Interviewer: An arginine near the end of the target's chain stands out at this site, a long, positively charged side chain beside a largely greasy surface. The target is the DNA mismatch repair protein MutL from Aquifex aeolicus, possibly just one domain of it, and the binder is a nanobody.
Target sequence: MKPTYEILGQMDETFILVKDSEYLYFVDQHLLEERINYEKLKDENLACRISVKAGQKLSEEKIRELIKTWRNLENPHVCPHGRPIYYKIPLREIYEKVGRNY
Starting binder sequence: QVQLVEYGGGSVQAGGYLRLSCVASGSLSSIIAIGWYRQAPGKERELVASIFFFGSTNYADSVKGRFTISRDNAKNTVYLQMNSLKPEDTAVYYCAALPVSRLSKLYWGQGTQVTVSS

Predicted starting complex, target first:
Amino acid sequence: MKPTYEILGQMDETFILVKDSEYLYFVDQHLLEERINYEKLKDENLACRISVKAGQKLSEEKIRELIKTWRNLENPHVCPHGRPIYYKIPLREIYEKVGRNY
Amino acid sequence: QVQLVEYGGGSVQAGGYLRLSCVASGSLSSIIAIGWYRQAPGKERELVASIFFFGSTNYADSVKGRFTISRDNAKNTVYLQMNSLKPEDTAVYYCAALPVSRLSKLYWGQGTQVTVSS
């Protein structure tokens, strides 16, 4: 993710949306916190159990903390169980899908 | 899956106004973008306005300053306020959604007719 980014908020009480100049990132809030907690605890089952779940509304402060930590992870790509923490889409593709000509 | 229904079409005189509504059967929070499109007889469907989940909006040059897109998440509804209508705005207006679960394809409503008389 580029150094300049904007946190857009939470979508579907499941994803944290972040964008930079090129991409829109969908960060799974559960999988991200699971990775964070795994790095502290080294226990996959406990990390999963104590992490926020899909369907939970997050405070603005919690979102900011999660994304700040995400940017500093050595492994920001997969949860402890091997699932992708995020996916990204080029902003240009989203604009093209809706038919924007800019 | 998202189902969309358009409301608010009708006939008006040039210089008049209409407000279109696009009502979604599911939550708008699962949709990354919604657009209003129009198709006049014998012409290709064109994007008129779009609104993203995060509030960013975009307009075709032909409608800038006259049309406004907005959303009301509590009502699962996206609006197109059309002011200063011209006969060339006559078309079938469609809303379409790009859901987060399928970013490759738009899901279309059935359309609503707008007719602007000179």
């Amino acid at each position: 993710m580029k150094p300049t980014y904007e946190i857009l908020g939470q979508m579907d009480e499941t994803f944290i949306l972040v964008k930079d100049s090129e991409y829109l990132y969908f960060v799974d809030q559960h999988l991200l916190e699971e990775r964070i907690n795994y790095e502290k605890l080294k226990d996959e089952n406990l990390a999963c159990r104590i992490s926020v779940k899909a369907g939970q509304k997050l405070s603005e402060e919690k979102i900011r903390e999660l994304i700040k930590t995400w940017r500093n992870l050595e492994n920001p790509h997969v949860c402890p169980h091997g699932r992708p923490i995020y996916y990204k889409i080029p902003l240009r593709e989203i604009y093209e899908k809706v038919g924007r000509n800019y | 899956q998202v189902q969309l229904v358009e409301y608010g079409g009708g006939s008006v005189q040039a210089g008049g106004y209409l407000r279109l509504s696009c009502v979604a059967s599911g939550s708008l929070s699962s949709i990354i973008a919604i657009g209003w499109y129009r198709q006049a007889p014998g012409k290709e469907r064109e994007l008129v306005a779009s609104i993203f989940f995060f509030g960013s909006t975009n307009y075709a040059d032909s409608v800038k300053g006259r049309f406004t897109i907005s959303r009301d998440n509590a009502k699962n509804t996206v609006y197109l306020q059309m002011n200063s209508l011209k006969p060339e705005d006559t078309a079938v207006y469609y809303c379409a959604a790009l859901p987060v679960s399928r970013l490759s394809k738009l899901y279309w409503g059935q359309g609503t007719q707008v007719t602007v008389s000179s």
How does the starting binder meet that arginine, and how far can we trust the picture?

Designer: Counting straight along each chain, it is the target's Arg100. In the starting model, binder residues Leu47, Phe52 and Asn58 rest against it. Elsewhere, binder Phe53 sits on the target's Met11 and Leu17, Val100 on Met11 and Phe26, and Leu103 on Ile89. The structures are computed, and so is every effect I report: each comes from a model's scoring of a predicted interface, not from an experiment.

Interviewer: After p.Ser29Lys/p.Leu103Asn/p.Leu106Tyr, one substitution in CDR1 and two in CDR3, how well does this binder bind?

Designer: Probably far less well than before, so the starting binder remains the working design. Leu103 covers the target's Ile89, while Ser29 and Leu106 only graze the surface. The model finds no clear placement for the variant. One likely factor is that polar asparagine is a poor replacement for leucine against Ile89, though the three changes can't be separated.

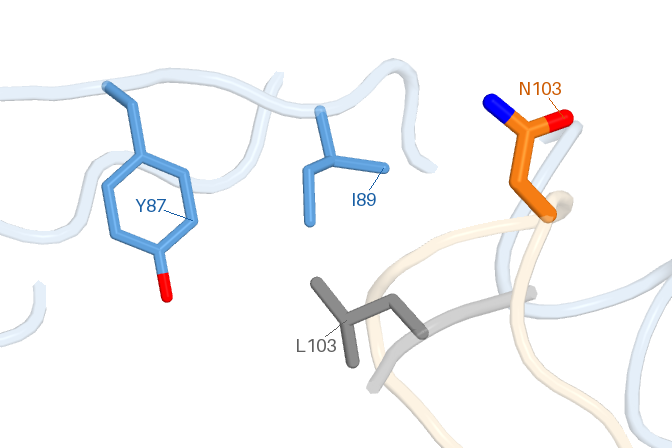
Close-up of p.Leu103Asn laid onto the earlier design's pose, with the old side chain gray, the new one orange and the target's Tyr87 and Ile89 blue. These views use one predicted model apiece and draw its polar contacts as dashes; the text goes by what most predictions agree on, which may be fewer bonds.

Interviewer: Is the p.Ser30Leu/p.Ala33Ile/p.Tyr59Gly variant a weaker or stronger partner for the target? That covers two CDR1 positions and one in CDR2.

Designer: Weaker, it appears from the prediction, and the working design stays. Before the change, Ser30 lightly touches the target's Asp12, Ala33 lightly touches Val98, and Tyr59 has no lasting contact. Afterwards the binding pose is uncertain. Isoleucine is bulkier than alanine and may crowd the spot near Val98, but that is only one possibility among three substitutions.

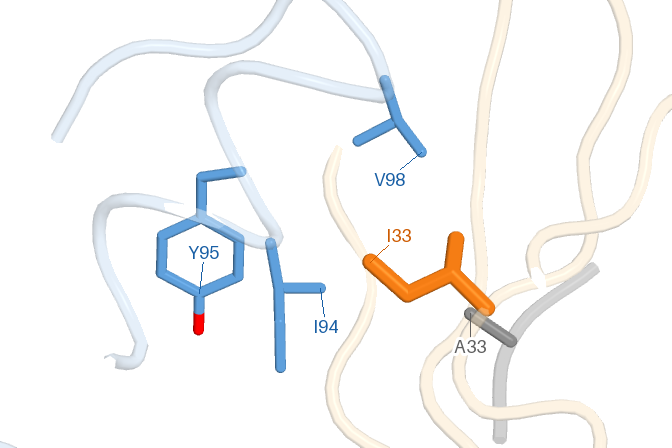
Close-up of p.Ala33Ile with the target's Ile94, Tyr95 and Val98.

Interviewer: Suppose p.Phe53Tyr/p.Tyr59His/p.Leu103Val were introduced into the binder. What would happen to its binding?

Designer: It would probably weaken a great deal, so nothing is carried forward. Phe53 lies against the target's Met11 and Leu17, and Leu103 against Ile89; Tyr59 again has no steady partner. None of the new side chains gets a dependable position. Perhaps tyrosine's polar hydroxyl suits the greasy Met11 and Leu17 less well than plain phenylalanine does.

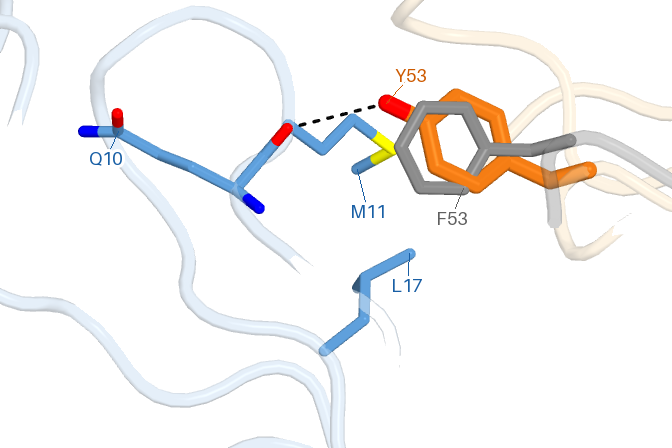
Close-up of p.Phe53Tyr with the target's Gln10, Met11 and Leu17.

Interviewer: I'm planning to introduce p.Ser30Tyr/p.Phe53Met/p.Asn58Asp. What happens to binding?

Designer: Binding increases, according to the prediction, and this becomes the working design. Tyr30 now covers the target's Met11 and Asp12 and hydrogen-bonds to Asp12, where Ser30 made only slight contact. Met53 moves from Met11 and Leu17 to Leu24. Asp58 stays against Arg100 and adds a salt bridge, a natural match of opposite charges. All three arrive together, so the gain belongs to the set.

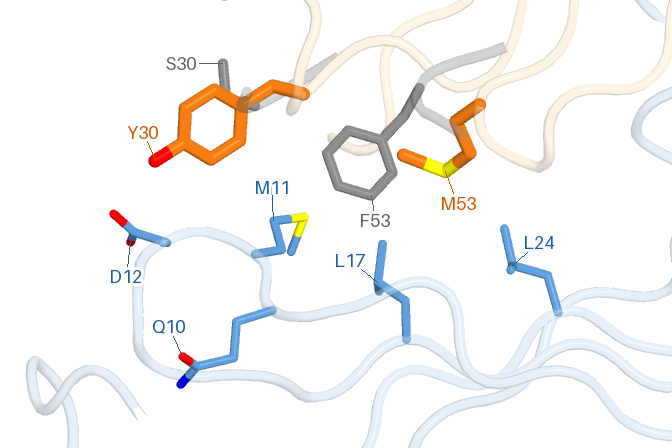
Close-up of p.Ser30Tyr and p.Phe53Met with the target's Gln10, Met11, Asp12, Leu17 and Leu24.

Interviewer: After p.Tyr30Phe/p.Leu98Val/p.Val100Phe, how well does this binder bind?

Designer: Probably far less well than before, and the working design keeps its tyrosine, leucine and valine. Tyr30 bonds to the target's Asp12, Leu98 covers Ile94 and Lys97, and binder Val100 touches Phe26. The variant's pose can't be pinned down. Phenylalanine has no hydroxyl with which to keep the Asp12 hydrogen bond, which may be part of the loss.

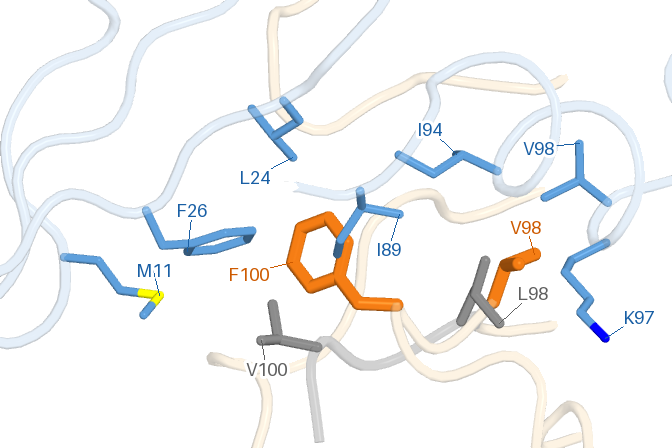
Close-up of p.Leu98Val and p.Val100Phe laid onto the earlier design's pose, with the target's Met11, Leu24, Phe26, Ile89, Ile94, Lys97 and Val98.

Interviewer: Is the p.Asp58Phe/p.Leu106Pro variant a weaker or stronger partner for the target?

Designer: Much weaker, it appears from the model, so Asp58 and Leu106 stay. Asp58 pairs with the target's Arg100, whereas Leu106 merely brushes Lys97. Phenylalanine carries no charge to answer the arginine, a plausible reason for the drop, although the proline may contribute too. No reliable new contacts emerge.

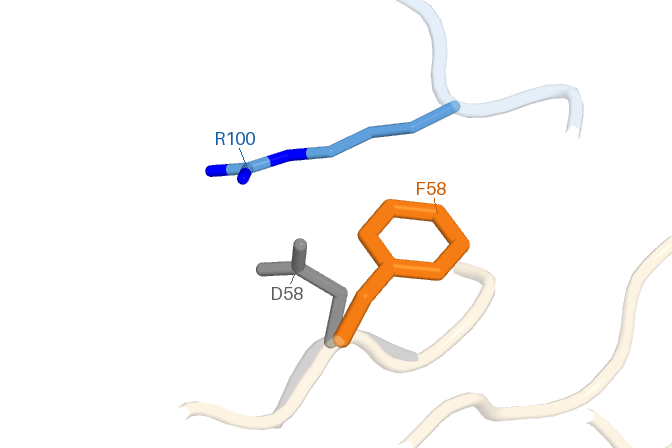
Close-up of p.Asp58Phe laid onto the earlier design's pose, with the target's Arg100.

Interviewer: Suppose p.Phe52Leu/p.Leu103Tyr were introduced into the binder, one in CDR2 and one in CDR3. What would happen to its binding?

Designer: It would likely improve, and both substitutions enter the working design. Tyr103 keeps the target's Ile89 and adds contact and a hydrogen bond with Glu93. Leu52 sits on Tyr95 and Arg100, where Phe52 had touched Ile94, Tyr95 and Val98. Ser50 gains a hydrogen bond to Arg100, while Asp58 loses its salt bridge but still touches that arginine. Tyrosine's mix of ring and hydroxyl plausibly suits a greasy residue beside an acidic one; the prediction doesn't divide the credit.

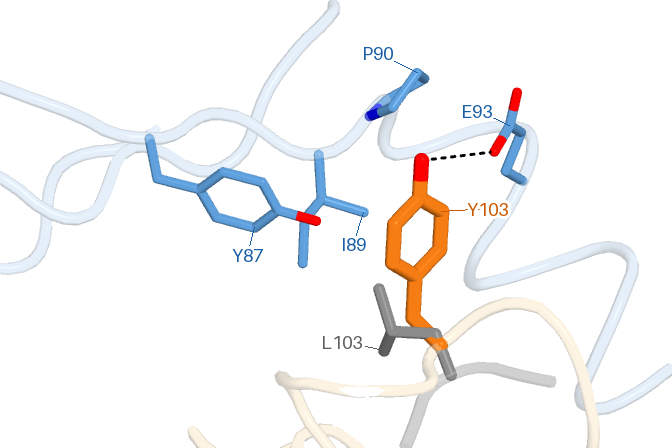
Close-up of p.Leu103Tyr with the target's Tyr87, Ile89, Pro90 and Glu93.

Interviewer: I'm planning to introduce p.Ser56Asp/p.Lys105Val. What happens to binding?

Designer: Binding decreases sharply in the prediction, so the working design is unchanged. Ser56 hydrogen-bonds to the target's Arg100 through both its backbone and its side chain; Lys105 has no steady contact. The variant has no trustworthy pose. An acid near an arginine sounds favorable on charge alone, so the contacts leave this result unexplained.

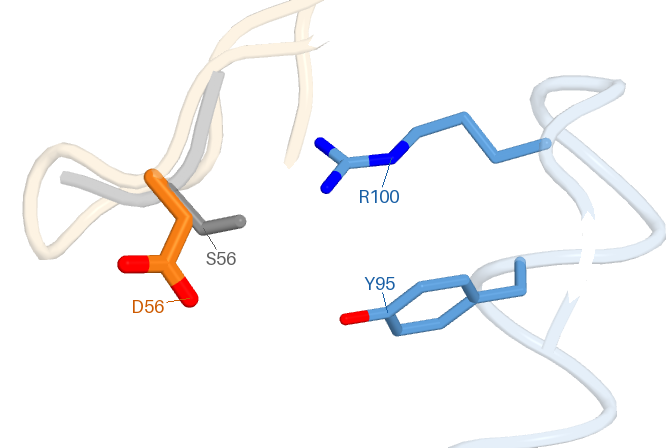
Close-up of p.Ser56Asp laid onto the earlier design's pose, with the target's Tyr95 and Arg100.

Interviewer: After p.Ile32Leu/p.Pro99Leu/p.Arg102Asn, how well does this binder bind?

Designer: Probably better than before, and all three are carried forward. The contacts don't say why. Leu32 touches the target's Ile89 and Ile94, just as Ile32 did. Positions 99 and 102 have no steady target contact before or after, and a backbone hydrogen bond from Ser104 to Lys97 even disappears.

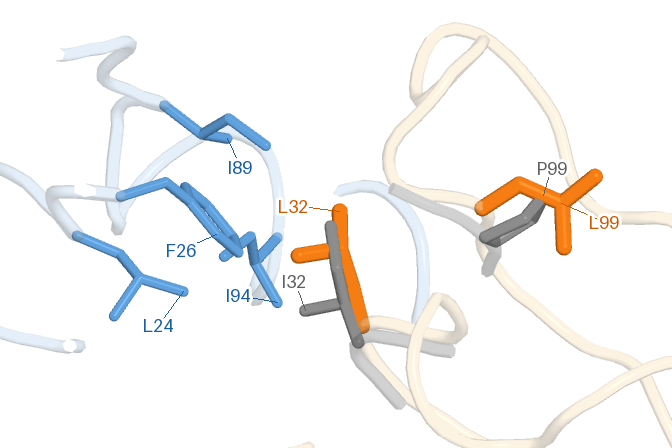
Close-up of p.Ile32Leu and p.Pro99Leu with the target's Leu24, Phe26, Ile89 and Ile94.

Interviewer: Is the p.Ser29Ile/p.Val100Arg/p.Tyr103Arg variant a weaker or stronger partner for the target?

Designer: Much weaker, it appears from the prediction, and the working design holds. Binder Val100 rests on the target's Phe26, and Tyr103 on Ile89 and Glu93; Ser29 has only a faint touch on Met11. The variant's contacts can't be read with confidence. Placing a charged arginine against greasy Phe26 is a likely cost, even if Glu93 might welcome a positive charge at 103.

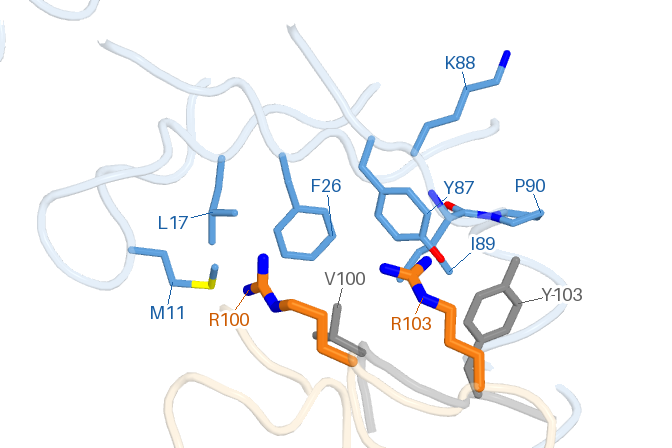
Close-up of p.Val100Arg and p.Tyr103Arg laid onto the earlier design's pose, with the target's Met11, Leu17, Phe26, Tyr87, Lys88, Ile89 and Pro90.

Interviewer: Suppose p.Tyr30Ser/p.Asp58Ser/p.Val100His were introduced into the binder. What would happen to its binding?

Designer: It would probably weaken, so the working design stays. Here the new contacts are visible. His100 reaches the target's Met11, Phe26 and Tyr87, with a hydrogen bond to Tyr87, and Ser58 still touches Arg100. Ser30, however, loses Met11 and Asp12, though neighboring Ser29 picks up a bond to Asp12. Met53 also leaves Phe26. Small serine probably can't replace tyrosine's broad contact at position 30.

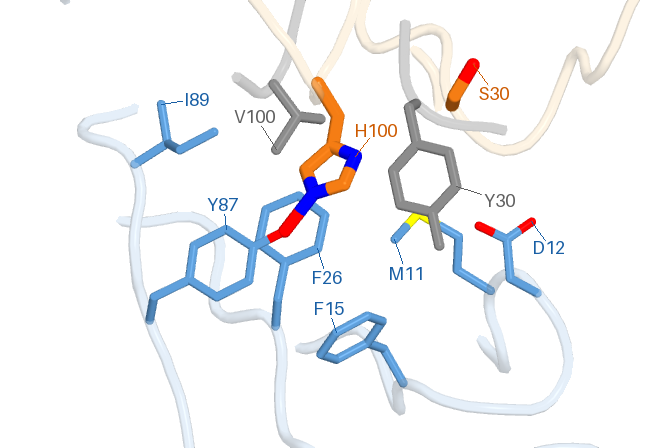
Close-up of p.Tyr30Ser and p.Val100His with the target's Met11, Asp12, Phe15, Phe26, Tyr87 and Ile89.

Interviewer: I'm planning to introduce p.Leu32Pro/p.Tyr103His. What happens to binding?

Designer: Binding decreases by a large margin in the model, and neither change is kept. Leu32 covers the target's Ile89 and Ile94, while Tyr103 covers Ile89 and Glu93. Their replacements have no settled position. Proline is smaller and more rigid than leucine, so it may fill the greasy spot poorly, but histidine's share is unknown.

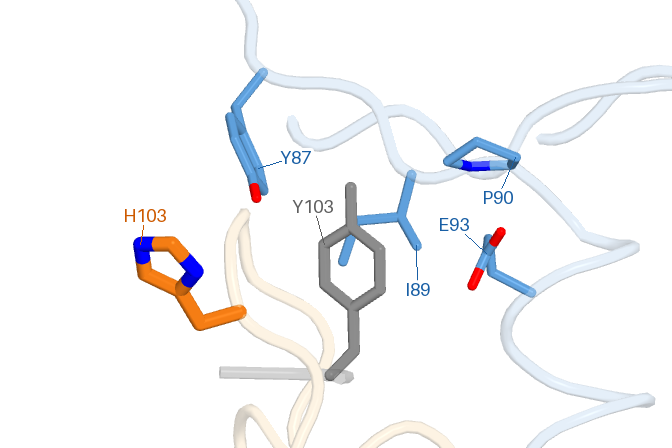
Close-up of p.Tyr103His laid onto the earlier design's pose, with the target's Tyr87, Ile89, Pro90 and Glu93.

Interviewer: After p.Leu32Met/p.Ser50Arg, how well does this binder bind?

Designer: Probably far less well than before; the working design retains Leu32 and Ser50. Ser50 touches and hydrogen-bonds to the target's Arg100. Putting a second arginine there sets like charges against each other, a reasonable suspect. Methionine is still greasy, so its effect beside Ile89 and Ile94 is harder to judge, and the pose is unclear.

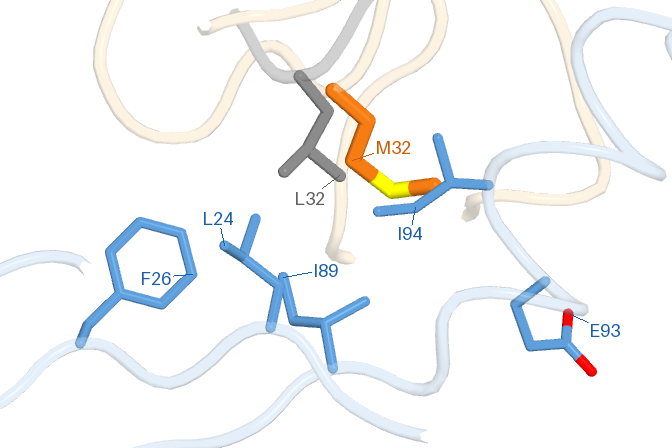
Close-up of p.Leu32Met laid onto the earlier design's pose, with the target's Leu24, Phe26, Ile89, Glu93 and Ile94.

Interviewer: Is the p.Tyr30Asn/p.Ser56Trp/p.Leu98Trp variant a weaker or stronger partner for the target?

Designer: Much weaker, it appears from the prediction, so the working design is untouched. The three positions serve different patches: Tyr30 meets the target's Met11 and Asp12, Ser56 bonds to Arg100, and Leu98 lies on Ile94 and Lys97. Two small or medium side chains become bulky tryptophans, which may simply not fit. The model offers no firm pose to test that.

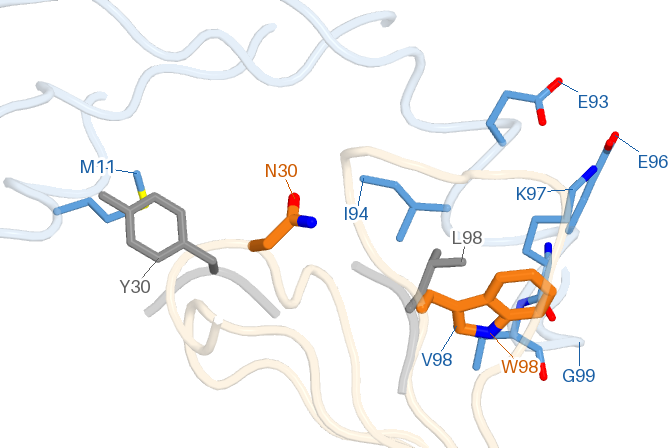
Close-up of p.Tyr30Asn and p.Leu98Trp laid onto the earlier design's pose, with the target's Met11, Glu93, Ile94, Glu96, Lys97, Val98 and Gly99.

Interviewer: Suppose p.Ser29Phe/p.Leu52Phe/p.Met53Tyr were introduced into the binder. What would happen to its binding?

Designer: It would probably weaken greatly, and the working design remains. Phe52 shifts to the target's Ile94, giving up Tyr95 and Arg100. Tyr53 trades Phe26 for Met11 and Leu17, and Phe29 finds no steady partner. Asp58 regains its salt bridge to Arg100, but Ser50 loses its contact and hydrogen bond there, and Ser56 loses its backbone bond. That weaker polar hold on Arg100 may outweigh the regained charge pair.

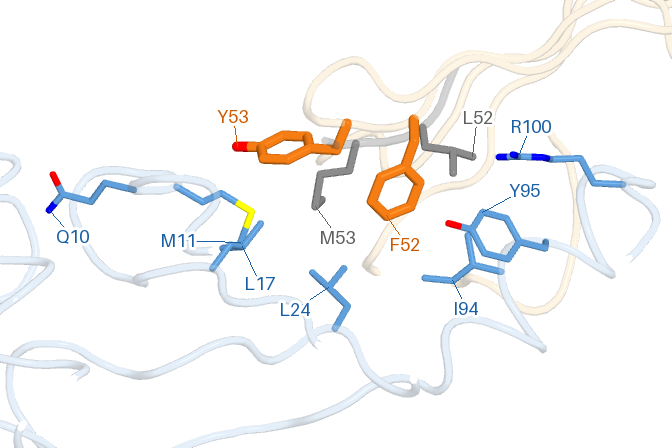
Close-up of p.Leu52Phe and p.Met53Tyr with the target's Gln10, Met11, Leu17, Leu24, Ile94, Tyr95 and Arg100.

Interviewer: I'm planning to introduce p.Phe54Tyr/p.Ser56Trp/p.Ser104Glu. What happens to binding?

Designer: Binding decreases strongly, by the model's estimate, and the working design stands. Yet contacts appear. Tyr54 keeps the target's Leu8, swaps Lys19 and Leu91 for Met11 and Leu17, and hydrogen-bonds to the backbone of Gln10 and Met11. Trp56 touches Leu8 and Lys19 but loses its side-chain bond to Arg100, and Ser50 no longer rests on that arginine. Glu104 gains a backbone bond to Lys97. The contact list alone doesn't account for so large a drop.

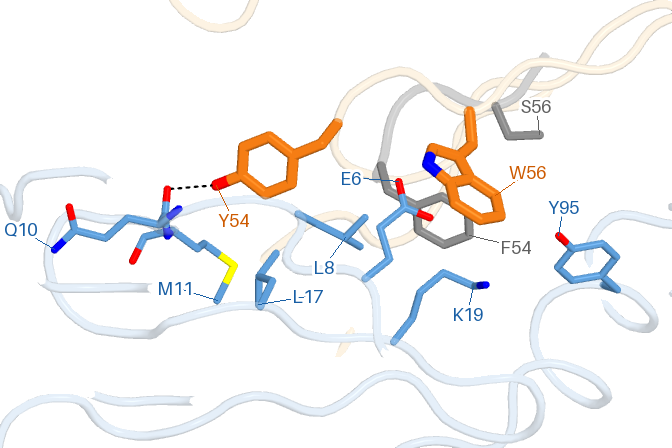
Close-up of p.Phe54Tyr and p.Ser56Trp with the target's Glu6, Leu8, Gln10, Met11, Leu17, Lys19 and Tyr95.

Interviewer: Which design comes out on top overall?

Designer: The one carrying p.Ser30Tyr/p.Ile32Leu/p.Phe52Leu/p.Phe53Met/p.Asn58Asp/p.Pro99Leu/p.Arg102Asn/p.Leu103Tyr. It is predicted to bind far better than the starting binder, with moderate confidence in the interface.
Final binder sequence: QVQLVEYGGGSVQAGGYLRLSCVASGSLSYILAIGWYRQAPGKERELVASILMFGSTDYADSVKGRFTISRDNAKNTVYLQMNSLKPEDTAVYYCAALLVSNYSKLYWGQGTQVTVSS

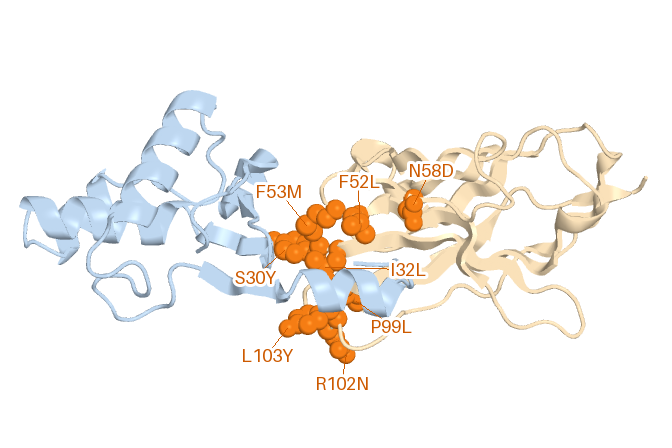
The whole final complex, with the target pale blue, the binder pale orange and the side chains that differ from the start shown as orange spheres.

Interviewer: So what does this target want from a binder?

Designer: The predictions favor a polar, compact grip on the target's Arg100: serines at 50 and 56, aspartate at 58 and leucine at 52. Arginine at 50, aspartate or tryptophan at 56, and phenylalanine at 58 all appear in weaker designs. At 30, they favor tyrosine, which combines contact with Met11 and a hydrogen bond to Asp12; phenylalanine, serine and asparagine there all accompany losses. At 103, tyrosine suits Ile89 and Glu93 better than the alternatives tried.

The greasy positions need shape as well as oiliness. Leucine at 32 and 98, valine at 100, methionine at 53 and phenylalanine at 54 are the favored choices. Avoid a charge at 100, tyrosine at 53, and tryptophan at 98. Extra contacts are no guarantee, as the histidine at 100 and the tyrosine at 54 show. Since every design changes several residues at once, these are leanings about each position, not isolated effects, and only an experiment can show whether the binder really binds.